A tryptophan near the start of a helix is the landmark of this site on a TusA family sulfurtransferase from Streptomyces. Leucine and valine side chains extend the hydrophobic surface around it, and arginines and glutamates lie alongside. The binder is a 65-residue minibinder that meets this surface with two helices.

Target sequence: MCAASPAASSDATAPDDSVRAVVDAGGEPWSRILVLLERRRCELPLGSVLELHSANPQVRSSVREWCRLTGSTLLAEEETGDVSAYRIKLPPPPVHGTPTPFPVPKPESP

Starting binder: SLEEREERLKEDIRFFRSQAKEAREEIKKTSDPREVEEFIQILIKDERLILERIIALIELRARRQ

Here is the predicted structure of the unmutated complex.
């Protein structure tokens, strides 16, 4: 059981944005956090919510840019002491099928 | 506006370049071949994304002539 996923949440409600995975990055620089996020994106169903915990305040802007560039949604950002928790909803499944593991343009034409 | 689109493209390029630079620094520090491969994949993707943005920027600037 994930610490953020109490007994009533994950199995009972389809529209619930409950956290499916927690990535504990400690004080790692952004490039290492990106590797961790990439691994979790590949493991999780599209549209899942993950939570990144980081003690590195310099990555805040990178997390926000990553969310924008990948089409992910930053649902919440909370600080507890020196640790920031970023709750991130991964983009929904693409119409064409294959997700990319990295910041992607939206599947659209202008 | 065209100016706003240009600024977003520049911001994207700066972000991807910074990400790639950091990955190159991590490769120098890393002795684990699996981690090296992961950072190389980041570099390859960043360079592709940078190229796409540069092409878009060139096209946008041509329209502003």
């Amino acid at each position: 059981m994930c610490a953020a996923s109490p007994a009533a949440s994950s199995d009972a409600t389809a529209p619930d944005d409950s956290v499916r995975a927690v990535v504990d990055a400690g004080g790692e620089p952004w490039s290492r956090i990106l590797v961790l996020l990439e691994r979790r994106r590949c493991e999780l169903p599209l549209g899942s919510v993950l939570e990144l915990h980081s003690a590195n305040p310099q990555v805040r802007s990178s997390v926000r840019e990553w969310c924008r560039l990948t089409g992910s949604t930053l649902l919440a950002e909370e600080e507890t002491g020196d640790v920031s928790a970023y709750r991130i909803k991964l983009p929904p499944p693409p119409v064409h099928g294959t997700p990319t593991p990295f910041p992607v343009p939206k599947p659209e034409s202008p | 506006s065209l100016e706003e689109r240009e600024e977003r493209l520049k911001e994207d390029i700066r972000f991807f370049r910074s990400q790639a630079k950091e990955a190159r620094e991590e490769i120098k520090k890393t002795s684990d071949p699996r981690e090296v491969e992961e950072f190389i994949q980041i570099l390859i993707k960043d360079e592709r994304l940078i190229l796409e943005r540069i092409i878009a920027l060139i096209e946008l600037r041509a329209r502003r002539q």

Every structure here is a prediction, and every effect on binding is computed from the modelled interface rather than measured.

At the start, the binder's first helix lays Phe15, Gln19 and Glu22 against that tryptophan, target Trp30. Its second helix brings Phe39 and Ile42 onto target Val35.

## Design 1: A23L

Binder Ala23, in the first helix, only grazes target Ser31. With A23L installed, the design is predicted to be a far superior binder, and the edit is carried forward. Leu23 rests against target Ser31 and Leu34, probably filling space that a methyl group leaves empty. Binder Glu26 also settles against Ser31, although binder Phe15 loses contact with target Trp30 and binder Glu22 gives up its hydrogen bonds to the target backbone.

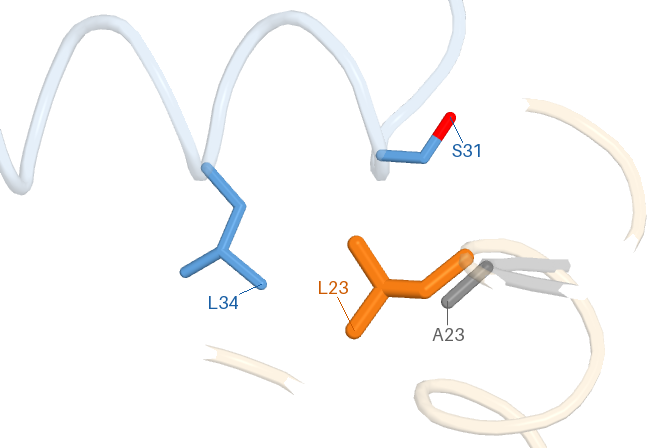
A23L, with the old side chain in gray, the new one in orange, and target Ser31 and Leu34 in blue. Only one of the repeated predictions is pictured each time, with dashes for its possible hydrogen bonds; the text counts only contacts that most of the models share.

## Design 2: Q19N

Binder Gln19, in the first helix, hydrogen-bonds to target Trp30 and lies against both it and Leu34. Predicted binding after Q19N is worse than that of the best design so far. Asn19 keeps the hydrogen bond and the Leu34 contact but no longer packs against the tryptophan. Binder Phe15 gains contact with target Trp30 and Trp66, while binder Leu23 and Phe39 leave target Ser31. The shorter amide may hold its bond at the cost of shifting its neighbours.

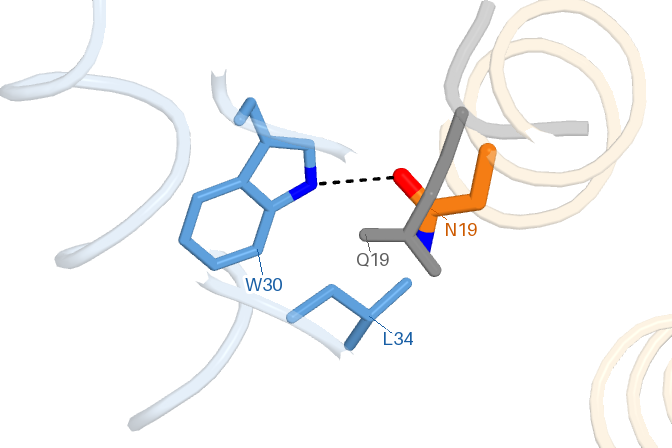
Q19N beside target Trp30 and Leu34.

## Design 3: I42Q

Binder Ile42, in the second helix, sits against target Leu34, Val35 and Glu38. The modelled interaction between the target and the I42Q variant suffers greatly. The binder cannot be placed reliably, plausibly because an amide is costly to bury against leucine and valine.

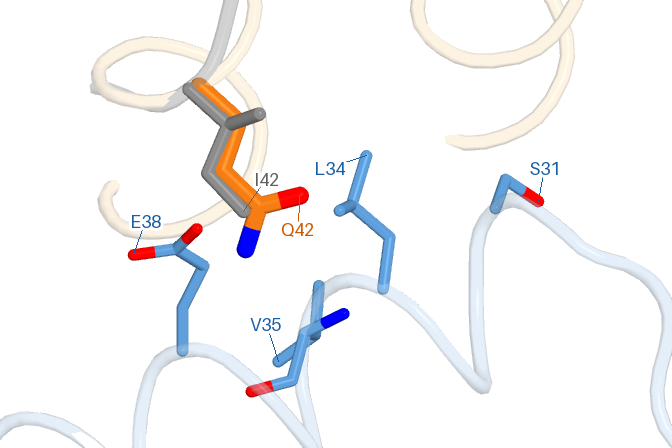
I42Q laid onto the earlier design's pose, with target Leu34, Val35 and Glu38.

## Design 4: K45L

Binder Lys45, in the second helix, lies near the like charge of target Arg41. The K45L variant's predicted grip is much looser than before. Leu45 touches target Pro103, and losing a repulsion does not explain the decline. The lysine forms a salt bridge with target Glu38 in the starting design, so its charge may still be useful here.

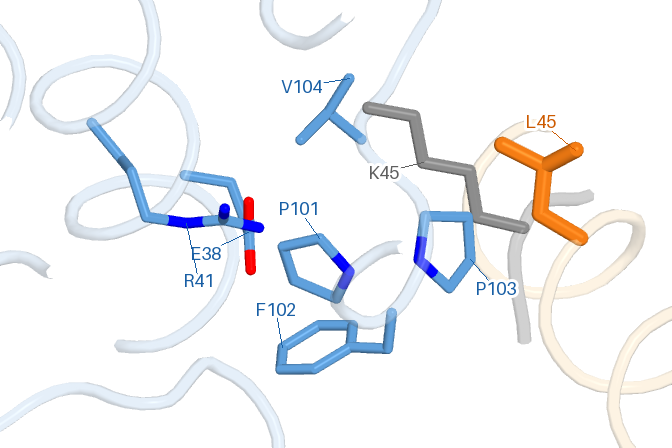
K45L with target Glu38, Arg41 and Pro103.

## Design 5: T30Y

Binder Thr30, in the loop between the helices, hydrogen-bonds to target Arg32. With T30Y installed, the design is expected to be an inferior binder. Tyr30 finds no lasting contact, and binder Glu26 stops packing against Arg32. The small threonine probably helps position the arginine.

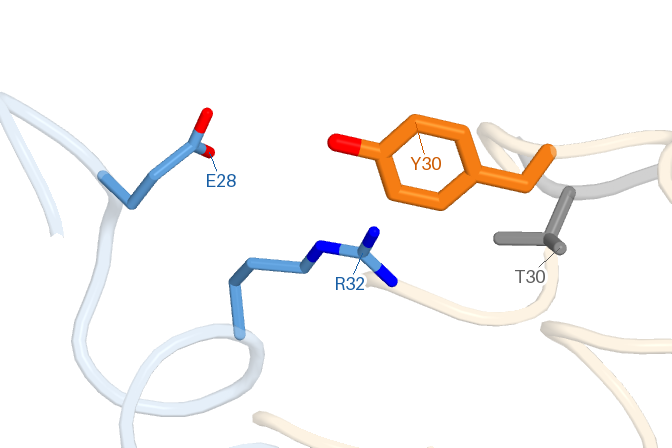
T30Y near target Glu28 and Arg32.

## Design 6: E38L+K45Y

In the second helix, binder Glu38 touches target Val35 and forms a salt bridge with Arg39, while binder Lys45 is near target Arg41. Computed binding after E38L+K45Y is far worse than that of the best design so far. No dependable bound arrangement emerges. Losing the salt bridge may contribute, but the effects of the two edits cannot be separated.

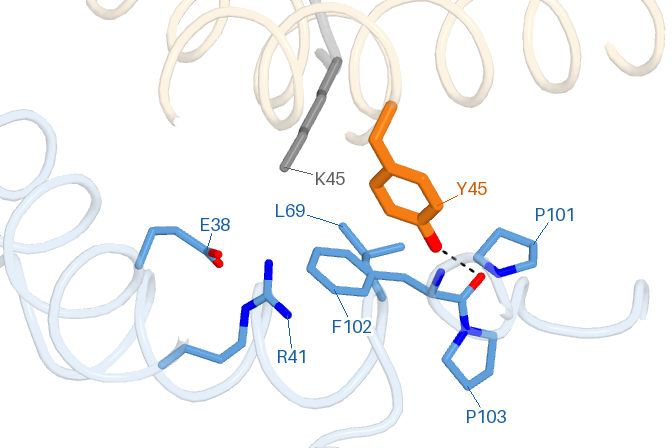
K45Y with target Glu38, Arg41 and Pro103.

## Design 7: L23S

Binder Leu23 rests against target Ser31 and Leu34. The interaction with the L23S variant is predicted to suffer badly, and the binder's position becomes uncertain. Serine, small like the original alanine and also polar, presumably reopens the space that leucine fills.

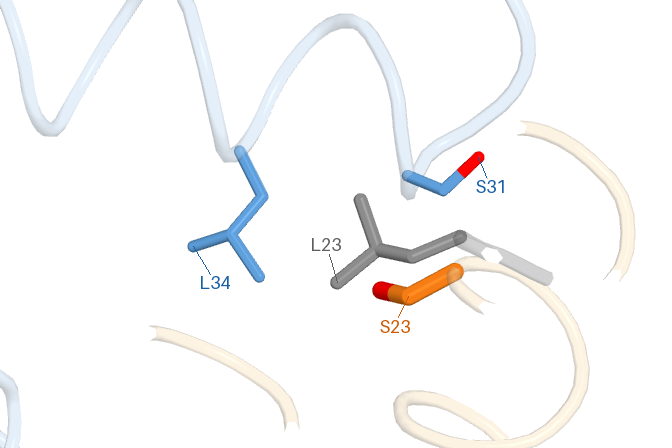
L23S beside target Ser31 and Leu34.

## Design 8: F16Y

Binder Phe16, in the first helix, lies against target Leu69. The F16Y variant's modelled grip is tighter than before, so the edit is kept along with A23L. Tyr16 retains the Leu69 contact, and binder Phe15 returns to target Trp30. The added hydroxyl has no evident partner, so the gain may come from a subtle reseating of the aromatic rings.

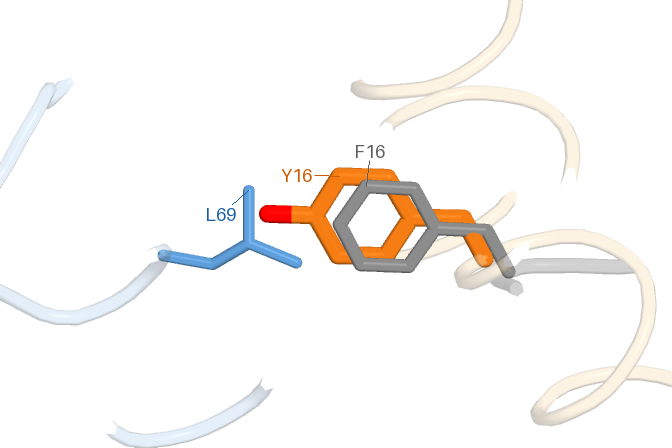
F16Y beside target Leu69.

## Design 9: R53N

Binder Arg53, in the second helix, has no consistent contact with the target. With R53N installed, the design is predicted to be an inferior binder. Asn53 has none either, but binder Glu11 and Asp12 now lie near the like charge of target Glu65. Any explanation is indirect: asparagine favors helices less than arginine does, and the binder also loses a positive charge.

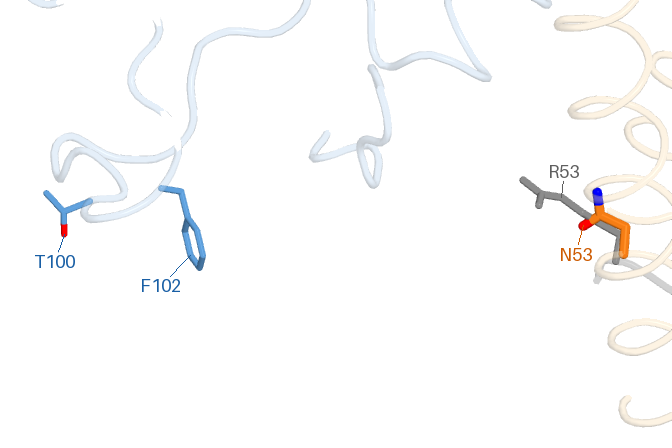
R53N with target Thr100 and Phe102.

## Design 10: T30W

Binder Thr30 hydrogen-bonds to target Arg32 from the loop. Predicted binding after T30W is far worse than that of the best design so far. The new tryptophan leans on Arg32, but the hydrogen bond is gone. Together with T30Y, this suggests that a large ring cannot stand in for the small polar contact.

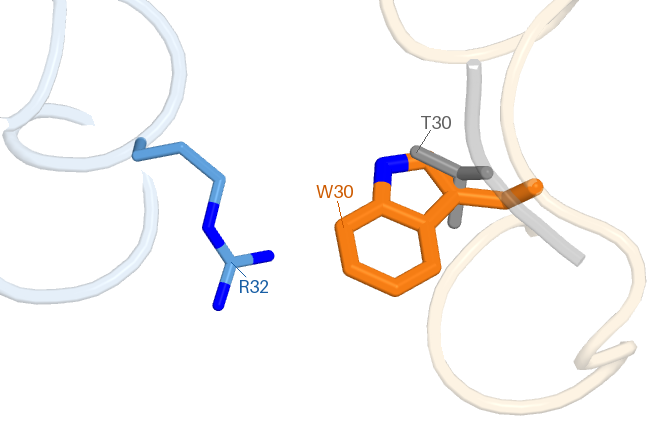
T30W beside target Arg32.

## Design 11: E26V

Binder Glu26, in the first helix, hydrogen-bonds to target Ser31, forms a salt bridge with Arg32 and packs against both. The computed interaction with the E26V variant suffers greatly. Val26 keeps only the packing against Ser31, while binder Leu23 leaves that serine and binder Thr30 loses its bond to Arg32. The carboxylate appears to organize this part of the interface.

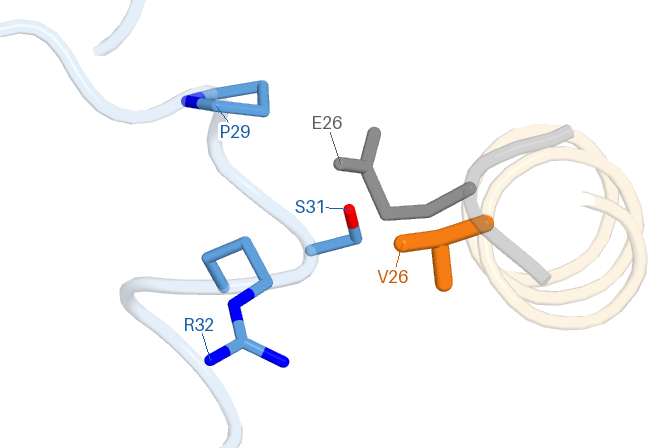
E26V with target Pro29, Ser31 and Arg32.

## Design 12: R8L+I42E

Binder Arg8, in the first helix, is near the like charge of target Arg68, and binder Ile42 covers target Leu34, Val35 and Glu38. The R8L+I42E variant's grip is expected to be much looser than before. No trustworthy placement is found. A carboxylate on a hydrophobic patch, next to target Glu38, is a likely cause and fits I42Q, though R8L may contribute.

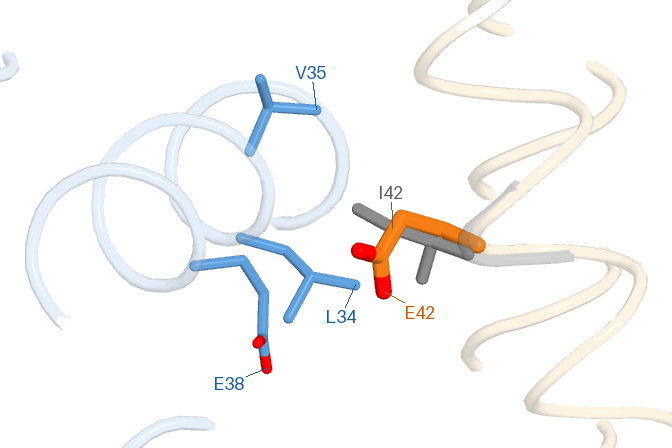
I42E laid onto the earlier design's pose, with target Leu34, Val35 and Glu38.

## Design 13: E35H

Binder Glu35, in the second helix, forms a salt bridge with target Arg32. With E35H installed, the design is predicted to be a far inferior binder, and its bound position is unresolved. Histidine carries no negative charge, so it probably cannot replace the ion pair.

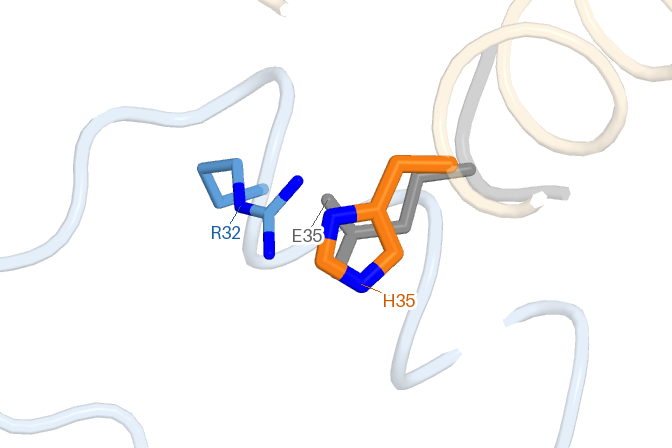
E35H beside target Arg32.

## Design 14: E26Y+E35A

Binder Glu26 and Glu35 both pair with target Arg32, and Glu26 also bonds to target Ser31. Modelled binding after E26Y+E35A is far worse than that of the best design so far. The complex has no well-defined arrangement. Stripping the arginine of its acidic partners is the likely reason, although each edit's share is unknown.

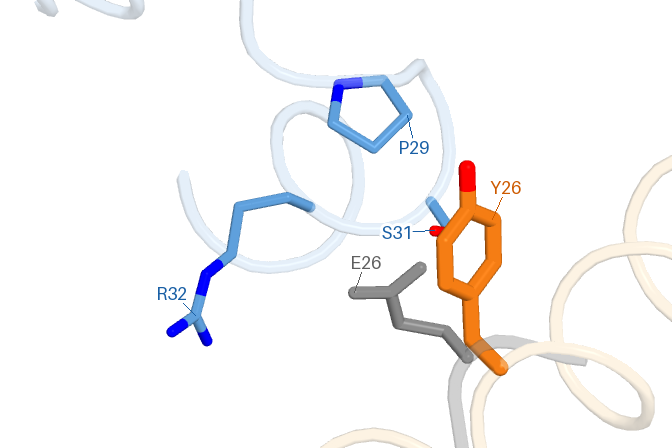
E26Y with target Pro29, Ser31 and Arg32.

## Design 15: E38Y

Binder Glu38 lies against target Val35 and pairs with Arg39. The predicted interaction with the E38Y variant suffers severely. Tyr38 only brushes those residues. The ring seems to sacrifice the salt bridge without supplying useful packing in return.

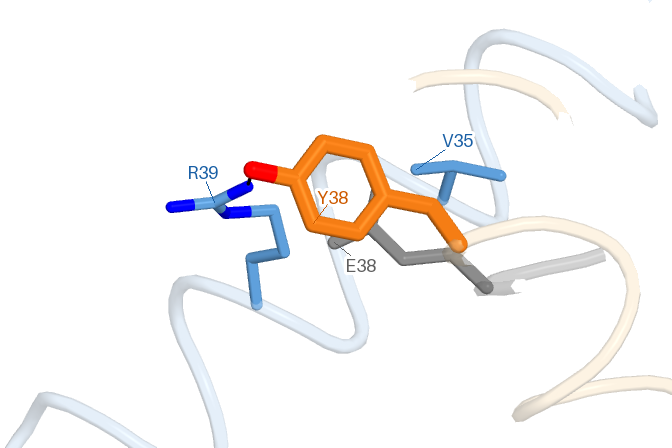
E38Y beside target Val35 and Arg39.

## Design 16: L23N

Binder Leu23 fits against target Ser31 and Leu34. The L23N variant's computed grip is much looser than before, with no reliable docking position. Asparagine is close to leucine in shape but polar, which suggests that this position needs hydrophobic character as well as bulk.

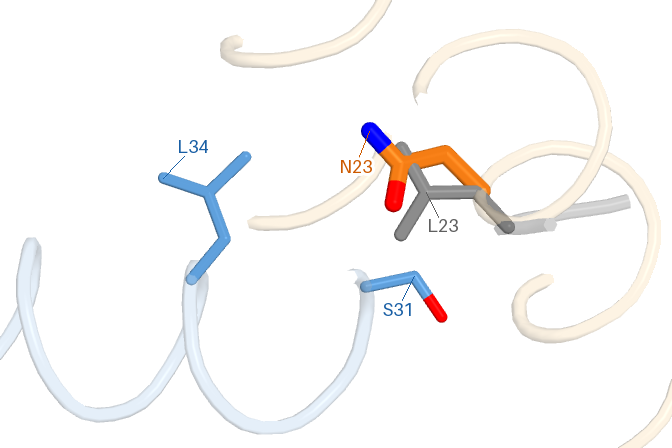
L23N beside target Ser31 and Leu34.

## Design 17: E26Q

Binder Glu26 engages target Ser31 by a hydrogen bond and Arg32 by a salt bridge. With E26Q installed, the design is expected to be a far inferior binder. Gln26 hardly reaches either residue, and binder Thr30 loses its bond to Arg32. Because glutamine nearly matches glutamate in shape, the negative charge is probably what both it and valine lack.

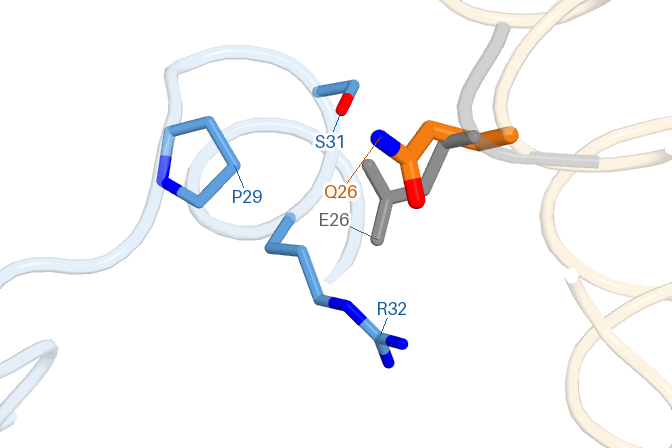
E26Q with target Pro29, Ser31 and Arg32.

## Design 18: E11K+L49N

Binder Glu11, in the first helix, just grazes target Arg68, and binder Leu49, in the second, has no stable target contact. Predicted binding after E11K+L49N is better than that of the best design so far, and both edits are kept. Lys11 forms a salt bridge with target Glu65 despite lying near Arg68, while Asn49 finds no steady partner. The new ion pair is a plausible reason, but neither edit is tested alone.

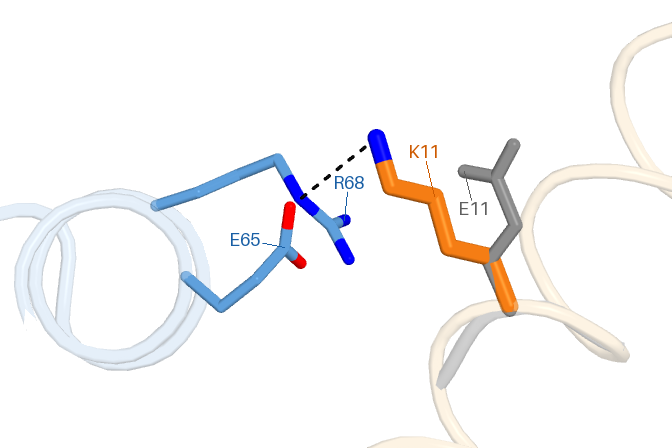
E11K, with the old binder laid onto the new pose, beside target Glu65 and Arg68.

## The final design

The best design overall is design 18, which carries E11K+F16Y+A23L+L49N. It is predicted to bind far better than the starting design, and its interface is modelled with confidence.

Final binder: SLEEREERLKKDIRFYRSQAKELREEIKKTSDPREVEEFIQILIKDERNILERIIALIELRARRQ

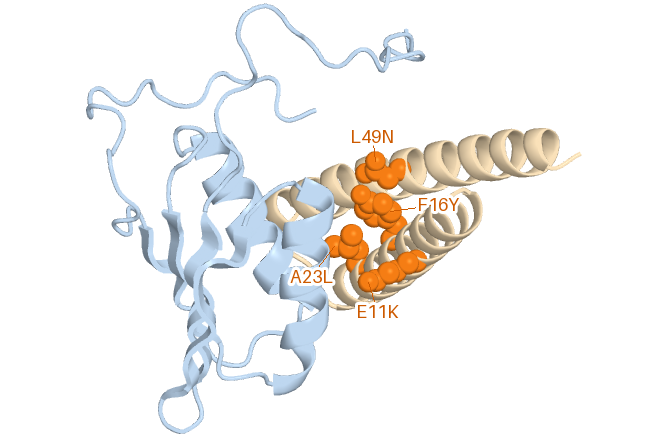
The whole final complex, with the target in pale blue, the binder in pale orange and the side chains that differ from the start as orange spheres.

## What this target wants

The predictions favor a binder that surrounds target Arg32 with acidic and polar partners: glutamates at binder positions 26 and 35, and a small hydrogen-bonding threonine at 30. They also favor glutamate at binder position 38, facing target Arg39.

Over target Leu34 and Val35, the models prefer aliphatic side chains, supplied by binder Leu23 and Ile42. Binder Gln19 suits target Trp30 better than the shorter asparagine does. Binder Phe15 and Tyr16 cover target Leu69, with tyrosine preferred to phenylalanine at 16. Binder Lys45 and Lys11 pair with target Glu38 and Glu65 respectively, though the support for Lys11 comes only from a double edit.

On the binder, the predictions argue against small or polar residues at 23, polar or acidic ones at 42, large rings at 30, and replacing the charges at 26, 35, 38 or 45. They also counsel care with residues such as Arg53, which can affect modelled binding without steadily touching the target.